The surface covered by this minibinder lies on Rpo5, a subunit of DNA-directed RNA polymerase. It runs from a lysine-rich helical stretch near the target's amino terminus, across a patch of nonpolar side chains, to a proline and neighboring valines in another helix.

The target sequence is: MSKKKKIDVLLHKFVPQHNLLTREESIKLLKKYKIGVTDLPQMFENDPVAVAIGAKEGDIVKIIRDSNTTVKSIDYYRFVKKEKA

The 74-residue starting binder is: SVVELSEEEWYKLMAVVSYLFPRAGREFFAMLQKRGTRAVSLKVFRDFMESRGVAKSKKFKELMEDLKDMFGDD

Computed backbone of the complex, before any changes:
Amino acid sequence: MSKKKKIDVLLHKFVPQHNLLTREESIKLLKKYKIGVTDLPQMFENDPVAVAIGAKEGDIVKIIRDSNTTVKSIDYYRFVKKEKA
Amino acid sequence: SVVELSEEEWYKLMAVVSYLFPRAGREFFAMLQKRGTRAVSLKVFRDFMESRGVAKSKKFKELMEDLKDMFGDD
């Protein structure tokens, strides 16, 4: 009996939505905070969450919390990079 | 019989676990990557995570209950 659909329910239940920013959104973010991508908290391309959403090196990911509010904190964003082997 | 998750299901489960328990989750994920998804089971996962001190976590108990409902005991 396949249980594949039920695992997706766990993702929705426990993991807040992670959204890939478009290039335009990424540029606006960096200008808003007057920073470069290296100033953002990082996540690795091989992180299980990054894999699940298809995030690749160079992407910026927004973590959506219940309030969907960015309160002077870049901690709700991640810059995706490759992890060295 | 042994209940086995597919490679895709293991990676989805690992996304949940690594988010909830960053240290213990990344440790298990490393072991899973080293051994391969065919060499682990839900029993191995449960035992490993409990050995890392998350057994009393409300979130861990909730997760394990959901997994039991989906796959049965083990």

All structures and changes in binding described here are predictions from a computational model, not measurements.

At the outset, binder helix 1 spans the site, with E8, E9 and K12 at the charged end, V16 and Y19 on the nonpolar patch, and M14, A15 and S18 against target P48. Helix 2 adds F29 beside that proline, while helix 4 lies along the target from K6 to F14. Each variant makes one or two swaps in the current lead, the best design so far, which is initially the starting binder.

The binder bearing V16D is predicted to underperform the current lead by a wide margin. In helix 1, V16 nestles among target L10, L11, F14 and V15; with aspartate there, the binder cannot be placed reliably. The likely cause is the cost of stripping water from a carboxylate and surrounding it with hydrocarbon.

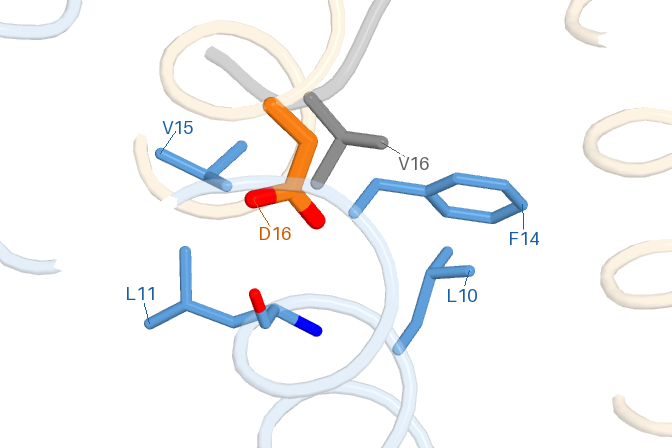
V16D is shown with target L10, L11, F14 and V15, with the old side chain gray, the new one orange and target residues blue. Each close-up shows one of several predicted models, with close polar atoms joined by dashes; the text goes by what most predictions agree on, which may be fewer bonds.

Against the target, the K12Y variant is predicted to perform on par with the current lead. The helix 1 lysine touches target I7 and L11 and forms a salt bridge with D8. Tyrosine instead rests against target K4 and hydrogen bonds to it, while binder E4 and E9 gain contact with target K3. One set of interactions apparently offsets the other, and the lead keeps its lysine.

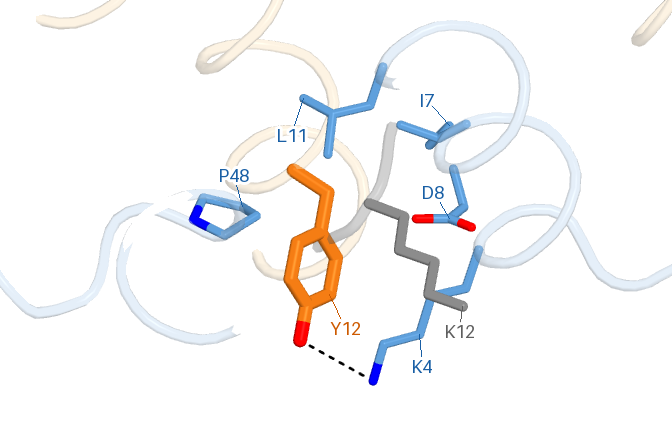
K12Y is shown with target K4, I7, D8 and L11.

It seems from the model that E62I, placed in the current lead, is inconsequential for binding. This helix 4 position gives up its salt bridge with target K13 but still touches target F14, from which binder K59 and L63 withdraw. Exposed ion pairs compete with water, which may explain why this one is dispensable. The swap is not kept.

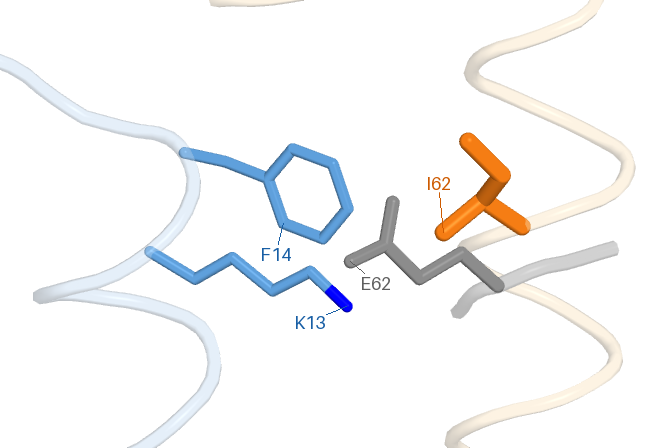
E62I is shown with target K13 and F14.

Grafting L67V onto the current lead leaves its predicted grip on the target about the same. Leucine in helix 4 rests on target L10, which the shorter valine hardly reaches. That contact appears to contribute little, and the lead stands.

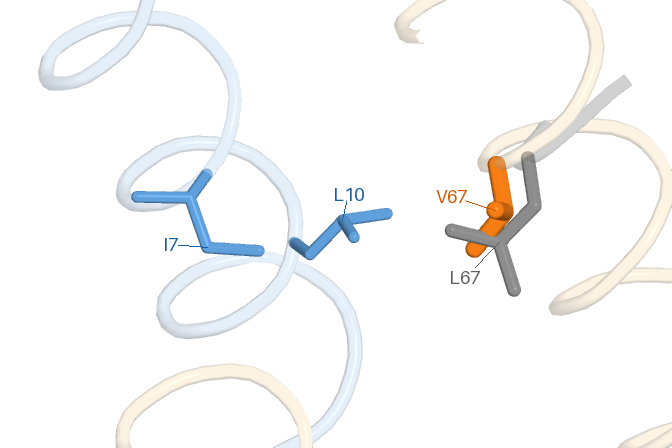
L67V is shown with target I7 and L10.

If the binder undergoes R26K+F71Y, its complex is expected to form about as readily as that of the current lead. In helix 2, lysine settles against target F44, which arginine only grazes. In helix 4, the aromatic ring moves from target I7 to K3. Both swaps preserve the general character of the side chain, and neither is carried forward.

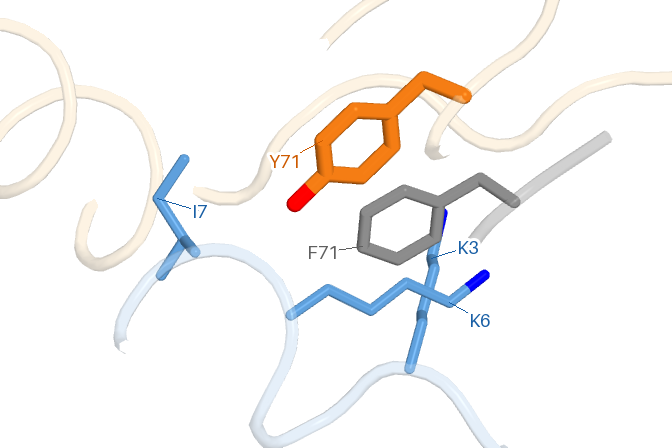
F71Y is shown with target K3, K6 and I7.

The binder bearing E8W+L13Q is predicted to underperform the current lead. Both positions lie in helix 1, where E8 forms a salt bridge with target K4 and L13 sits at the edge of target I7 and L10. The variant yields no dependable model of the complex. Losing the charge pair or making a nonpolar position polar could each be responsible.

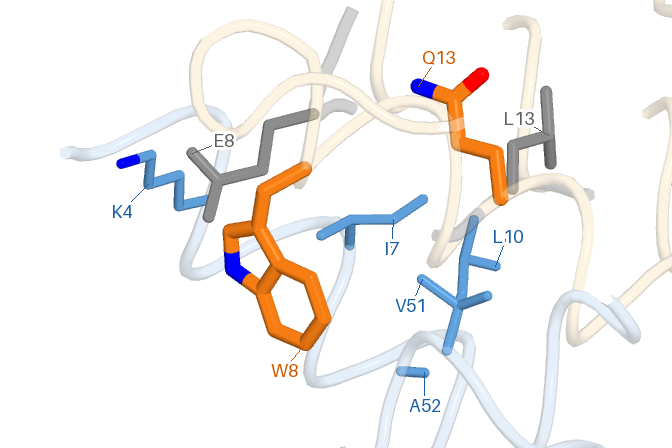
E8W+L13Q is shown with target K4, I7, L10, V51 and A52.

Against the target, the E50K variant is predicted to perform far better than the current lead. Neither glutamate nor lysine at this helix 3 position makes lasting contact with the target, so direct contacts do not explain the gain. Elsewhere, binder E4, L5 and E9 engage target K3, while binder K12, K59 and L63 lose some packing. An indirect effect on the binder's shape or charge distribution is possible. This variant becomes the current lead.

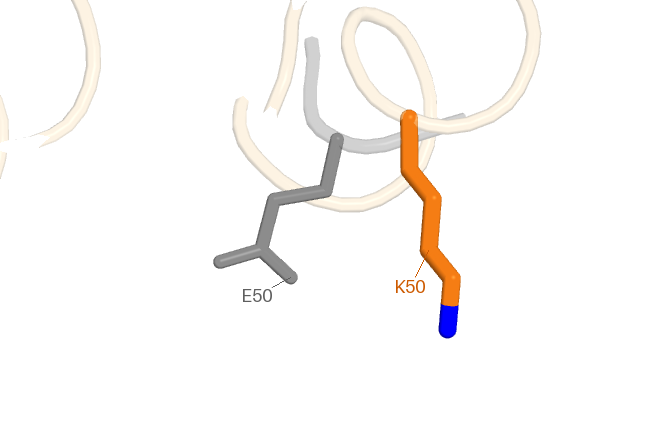
E50K is shown with no target residue near enough to draw.

It seems that K12E, placed in this new lead, is unfavorable to predicted binding. Lysine's salt bridge with target D8 and contact with L11 give way to a salt bridge with target K4. Meanwhile, binder E9 loses its hold on K4 and its charge pairing with target K3. Since tyrosine is tolerated here in the earlier lead, the trouble may be an added negative charge that competes with E9.

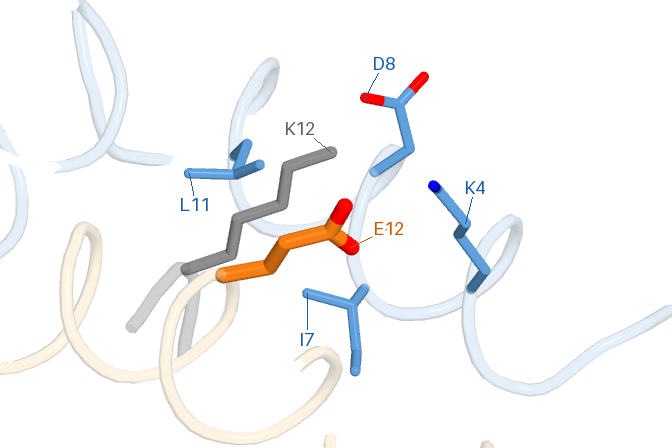
K12E is shown with target K4, I7, D8 and L11.

Grafting E8Q onto the current lead loosens its modelled grip on the target. Glutamine is nearly the size of glutamate but uncharged, and the salt bridge with target K4 dwindles to a glancing contact. Binder L5 and E9 also lose interactions with target K3. The comparison suggests that negative charge is useful at position 8.

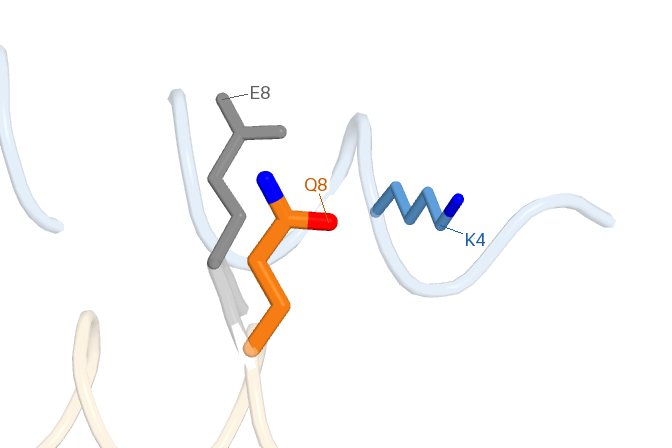
E8Q is shown with target K4.

If the binder undergoes Y11R+V16S, its complex is expected to form far less readily than that of the current lead. In helix 1, Y11 lies against target V51, whereas arginine merely brushes P48. Serine keeps only target L11 from the nonpolar cluster around the valine. The result agrees with V16D in suggesting that this cluster needs a nonpolar partner, although the arginine may share the blame.

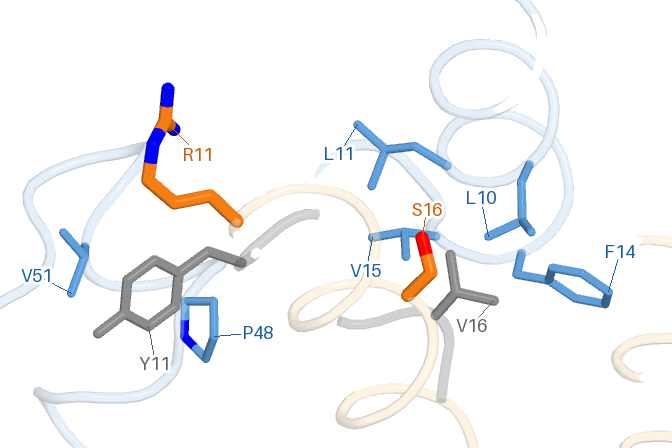
Y11R+V16S is shown with target L10, L11, F14, V15, P48 and V51.

The binder bearing Y19M+L63E falls far short of the current lead in predicted binding. Methionine in helix 1 retains target V15 and P16 but loses the contact that tyrosine's ring makes with H18. In helix 4, leucine leans on target F14, while glutamate finds no stable partner. Both swaps remove packing, and their effects cannot be separated.

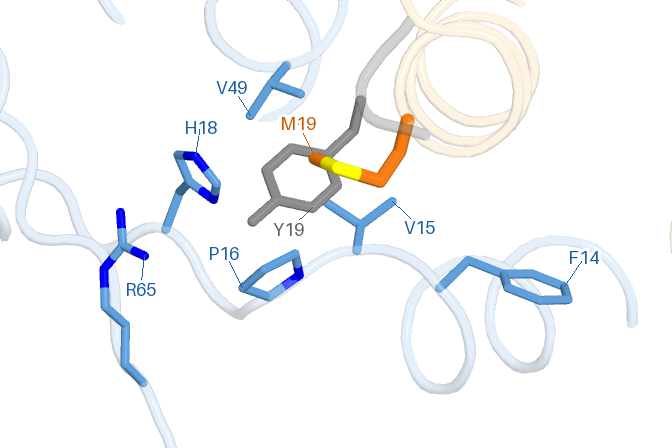
Y19M is shown with target F14, V15, P16 and H18.

Against the target, the L5E variant is computed to perform on par with the current lead. This loop residue shifts from target K3 to I7. Binder E4 and E9 also let go of K3, and E9 approaches the like charge of target D8. New packing of binder K12 and L13 against I7 may compensate. The lead keeps its leucine.

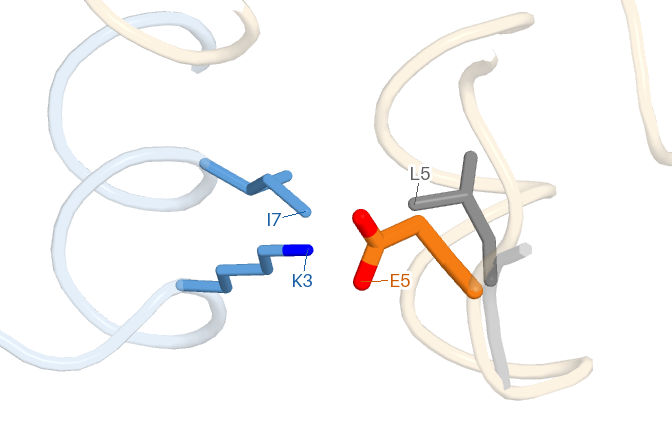
L5E is shown with target K3 and I7.

It seems from the model that E9R+L63S, placed in the current lead, is unfavorable to binding. In helix 1, E9 touches target K3, K4 and I7, pairs with the charge of K3 and hydrogen bonds to the backbone of K4. Arginine keeps only the packing against the lysines, whose positive charge it shares. Serine at position 63 loses target F14, so either swap could account for the decline.

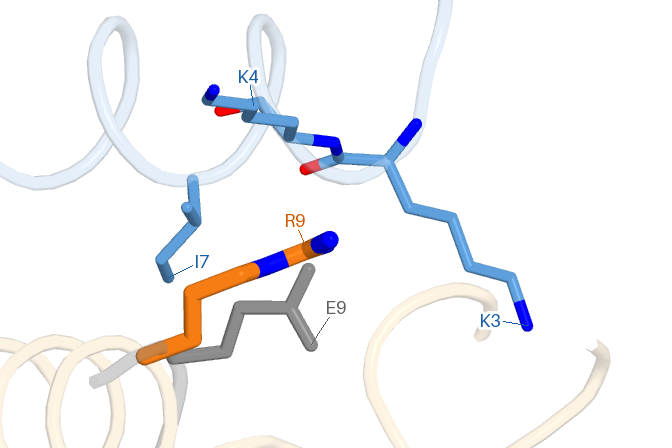
E9R is shown with target K3, K4 and I7.

Grafting E9Y+M70Q onto the current lead greatly loosens its predicted grip. Tyrosine still touches target K3 and I7 but makes neither the salt bridge nor the hydrogen bond of glutamate. In helix 4, glutamine stays against target K6 and L10 and hydrogen bonds to the K6 backbone, but lacks methionine's contact with I7. Lost polar bonds and reduced nonpolar cover may both contribute.

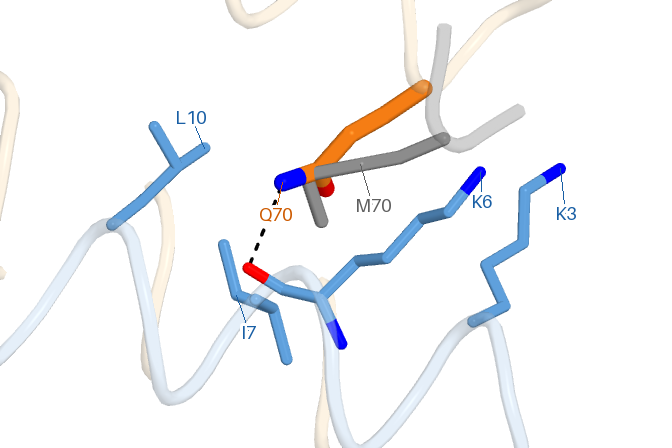
M70Q is shown with target K3, K6, I7 and L10.

If the binder undergoes Y19W, its complex is expected to form more readily than that of the current lead. Tryptophan meets the same target residues as tyrosine, V15, P16 and H18, while binder S18 slips away from target P48. With no new partner to explain the gain, a reasonable inference is that the larger ring covers the same surface more fully. Y19W joins E50K in the current lead.

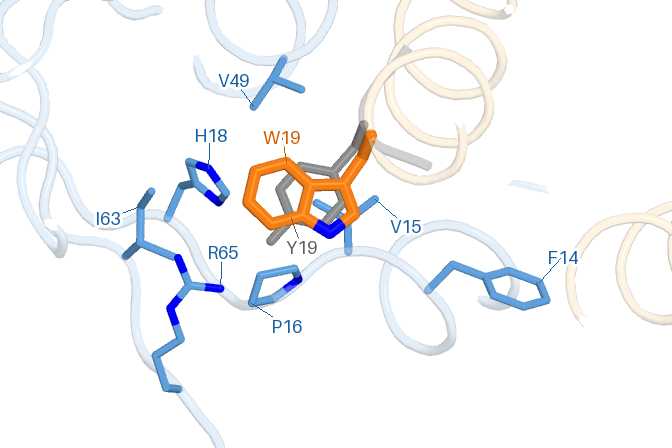
Y19W is shown with target V15, P16, H18 and I63.

The binder bearing E9D is predicted to underperform the current lead severely. Aspartate preserves the charge and still touches target K4 and I7, but loses the salt bridge with K3 and the hydrogen bond to the K4 backbone. Binder E4, K12 and F29 also lose contacts. Aspartate is just one methylene group shorter than glutamate, so reach appears to matter here, and a negative charge alone does not suffice.

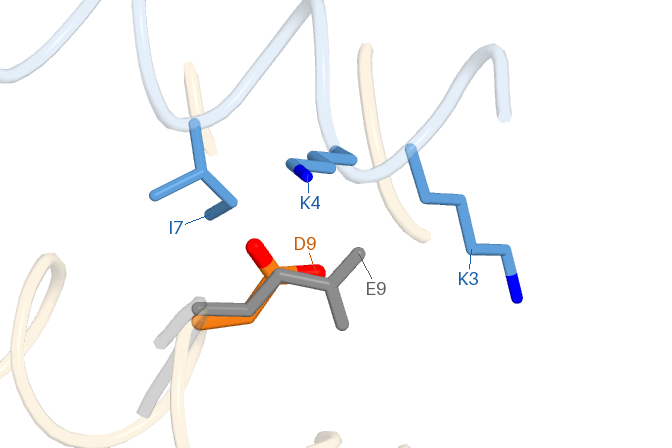
E9D is shown with target K3, K4 and I7.

Against the target, the L13F+S18T variant is predicted to perform better than the current lead. Both swaps lie in helix 1. Phenylalanine, like leucine, only skims target I7, but threonine, with its extra methyl group, sits against target P48, which serine scarcely reaches. Binder L5 and K12 gain target I7, and binder M70 gains target V9, while the salt bridge from binder E62 to target K13 disappears. Closer packing may explain the gain, though neither swap can be credited alone. Both enter the current lead.

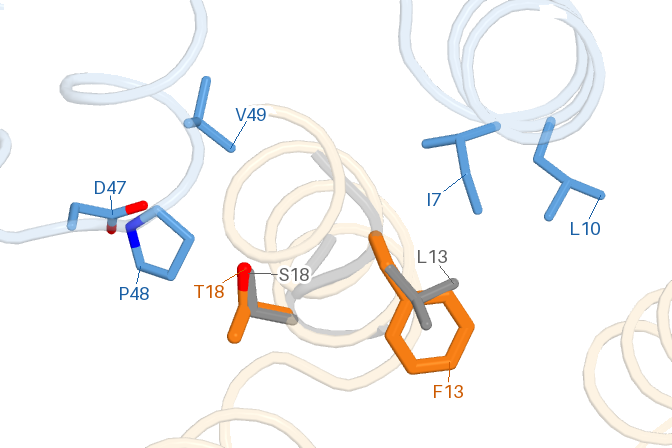
L13F+S18T is shown with target I7, L10, D47, P48 and V49.

It seems that F29V, placed in the current lead, is highly unfavorable to predicted binding. Phenylalanine reaches from helix 2 to target P48, whereas valine makes no sustained contact. Binder Y11 also loses that proline, and binder V16 loses target V15. Aromatic rings stack well against proline, and removing this one probably unsettles the surrounding packing by more than new contacts with the target's lysines can repay.

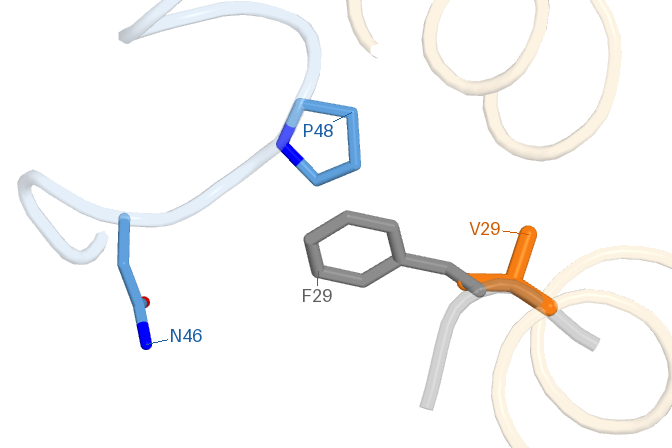
F29V is shown with target N46 and P48.

Grafting L20T onto the current lead loosens its computed grip on the target. From the loop after helix 1, leucine presses against target F14, which the smaller, more polar threonine hardly meets. Binder L5, M70 and F71 lose some packing as well. The ring of F14 appears to favor a longer nonpolar neighbor, and leucine is retained.

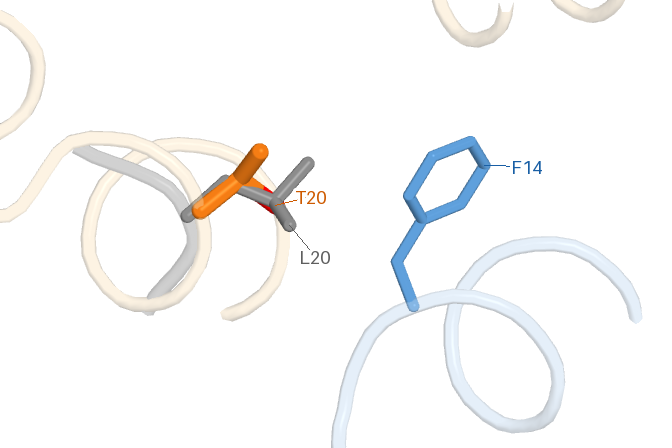
L20T is shown with target F14.

The best design overall carries L13F+S18T+Y19W+E50K. It is predicted to bind far better than the starting binder, and its interface is modelled with confidence.

Its sequence is: SVVELSEEEWYKFMAVVTWLFPRAGREFFAMLQKRGTRAVSLKVFRDFMKSRGVAKSKKFKELMEDLKDMFGDD

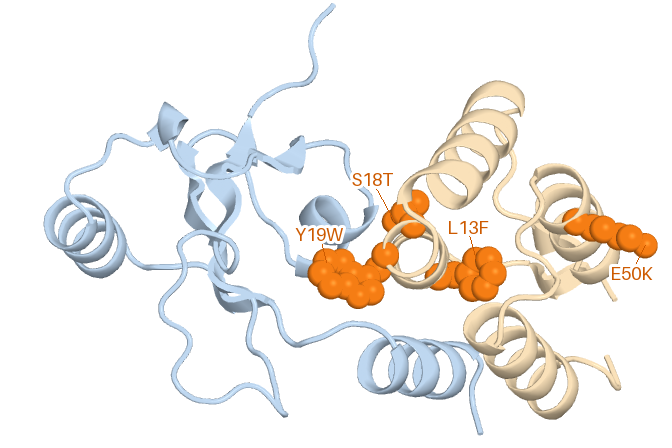
The whole final complex is shown with the target pale blue, the binder pale orange and side chains that differ from the start as orange spheres.

For this target, the predictions favor a nonpolar center built around binder V16, which fits among target L10, L11, F14 and V15, with binder L20 also covering F14. They favor a broad aromatic ring at position 19, over target V15, P16 and H18, and another at position 29, against target P48. Binder F13 and T18 are favored as a pair, and lysine is strongly preferred to glutamate at position 50, although it lies outside the interface.

Near the target's lysines, the predictions favor glutamate at binder positions 8 and 9, with the latter long enough to hydrogen bond to the backbone of target K4. Positions 5, 62 and 67 tolerate the swaps tried, as do 26 and 71 together. The changes to avoid are polar or charged residues in the nonpolar center, an acid at position 12, and shorter side chains at positions 9 and 29.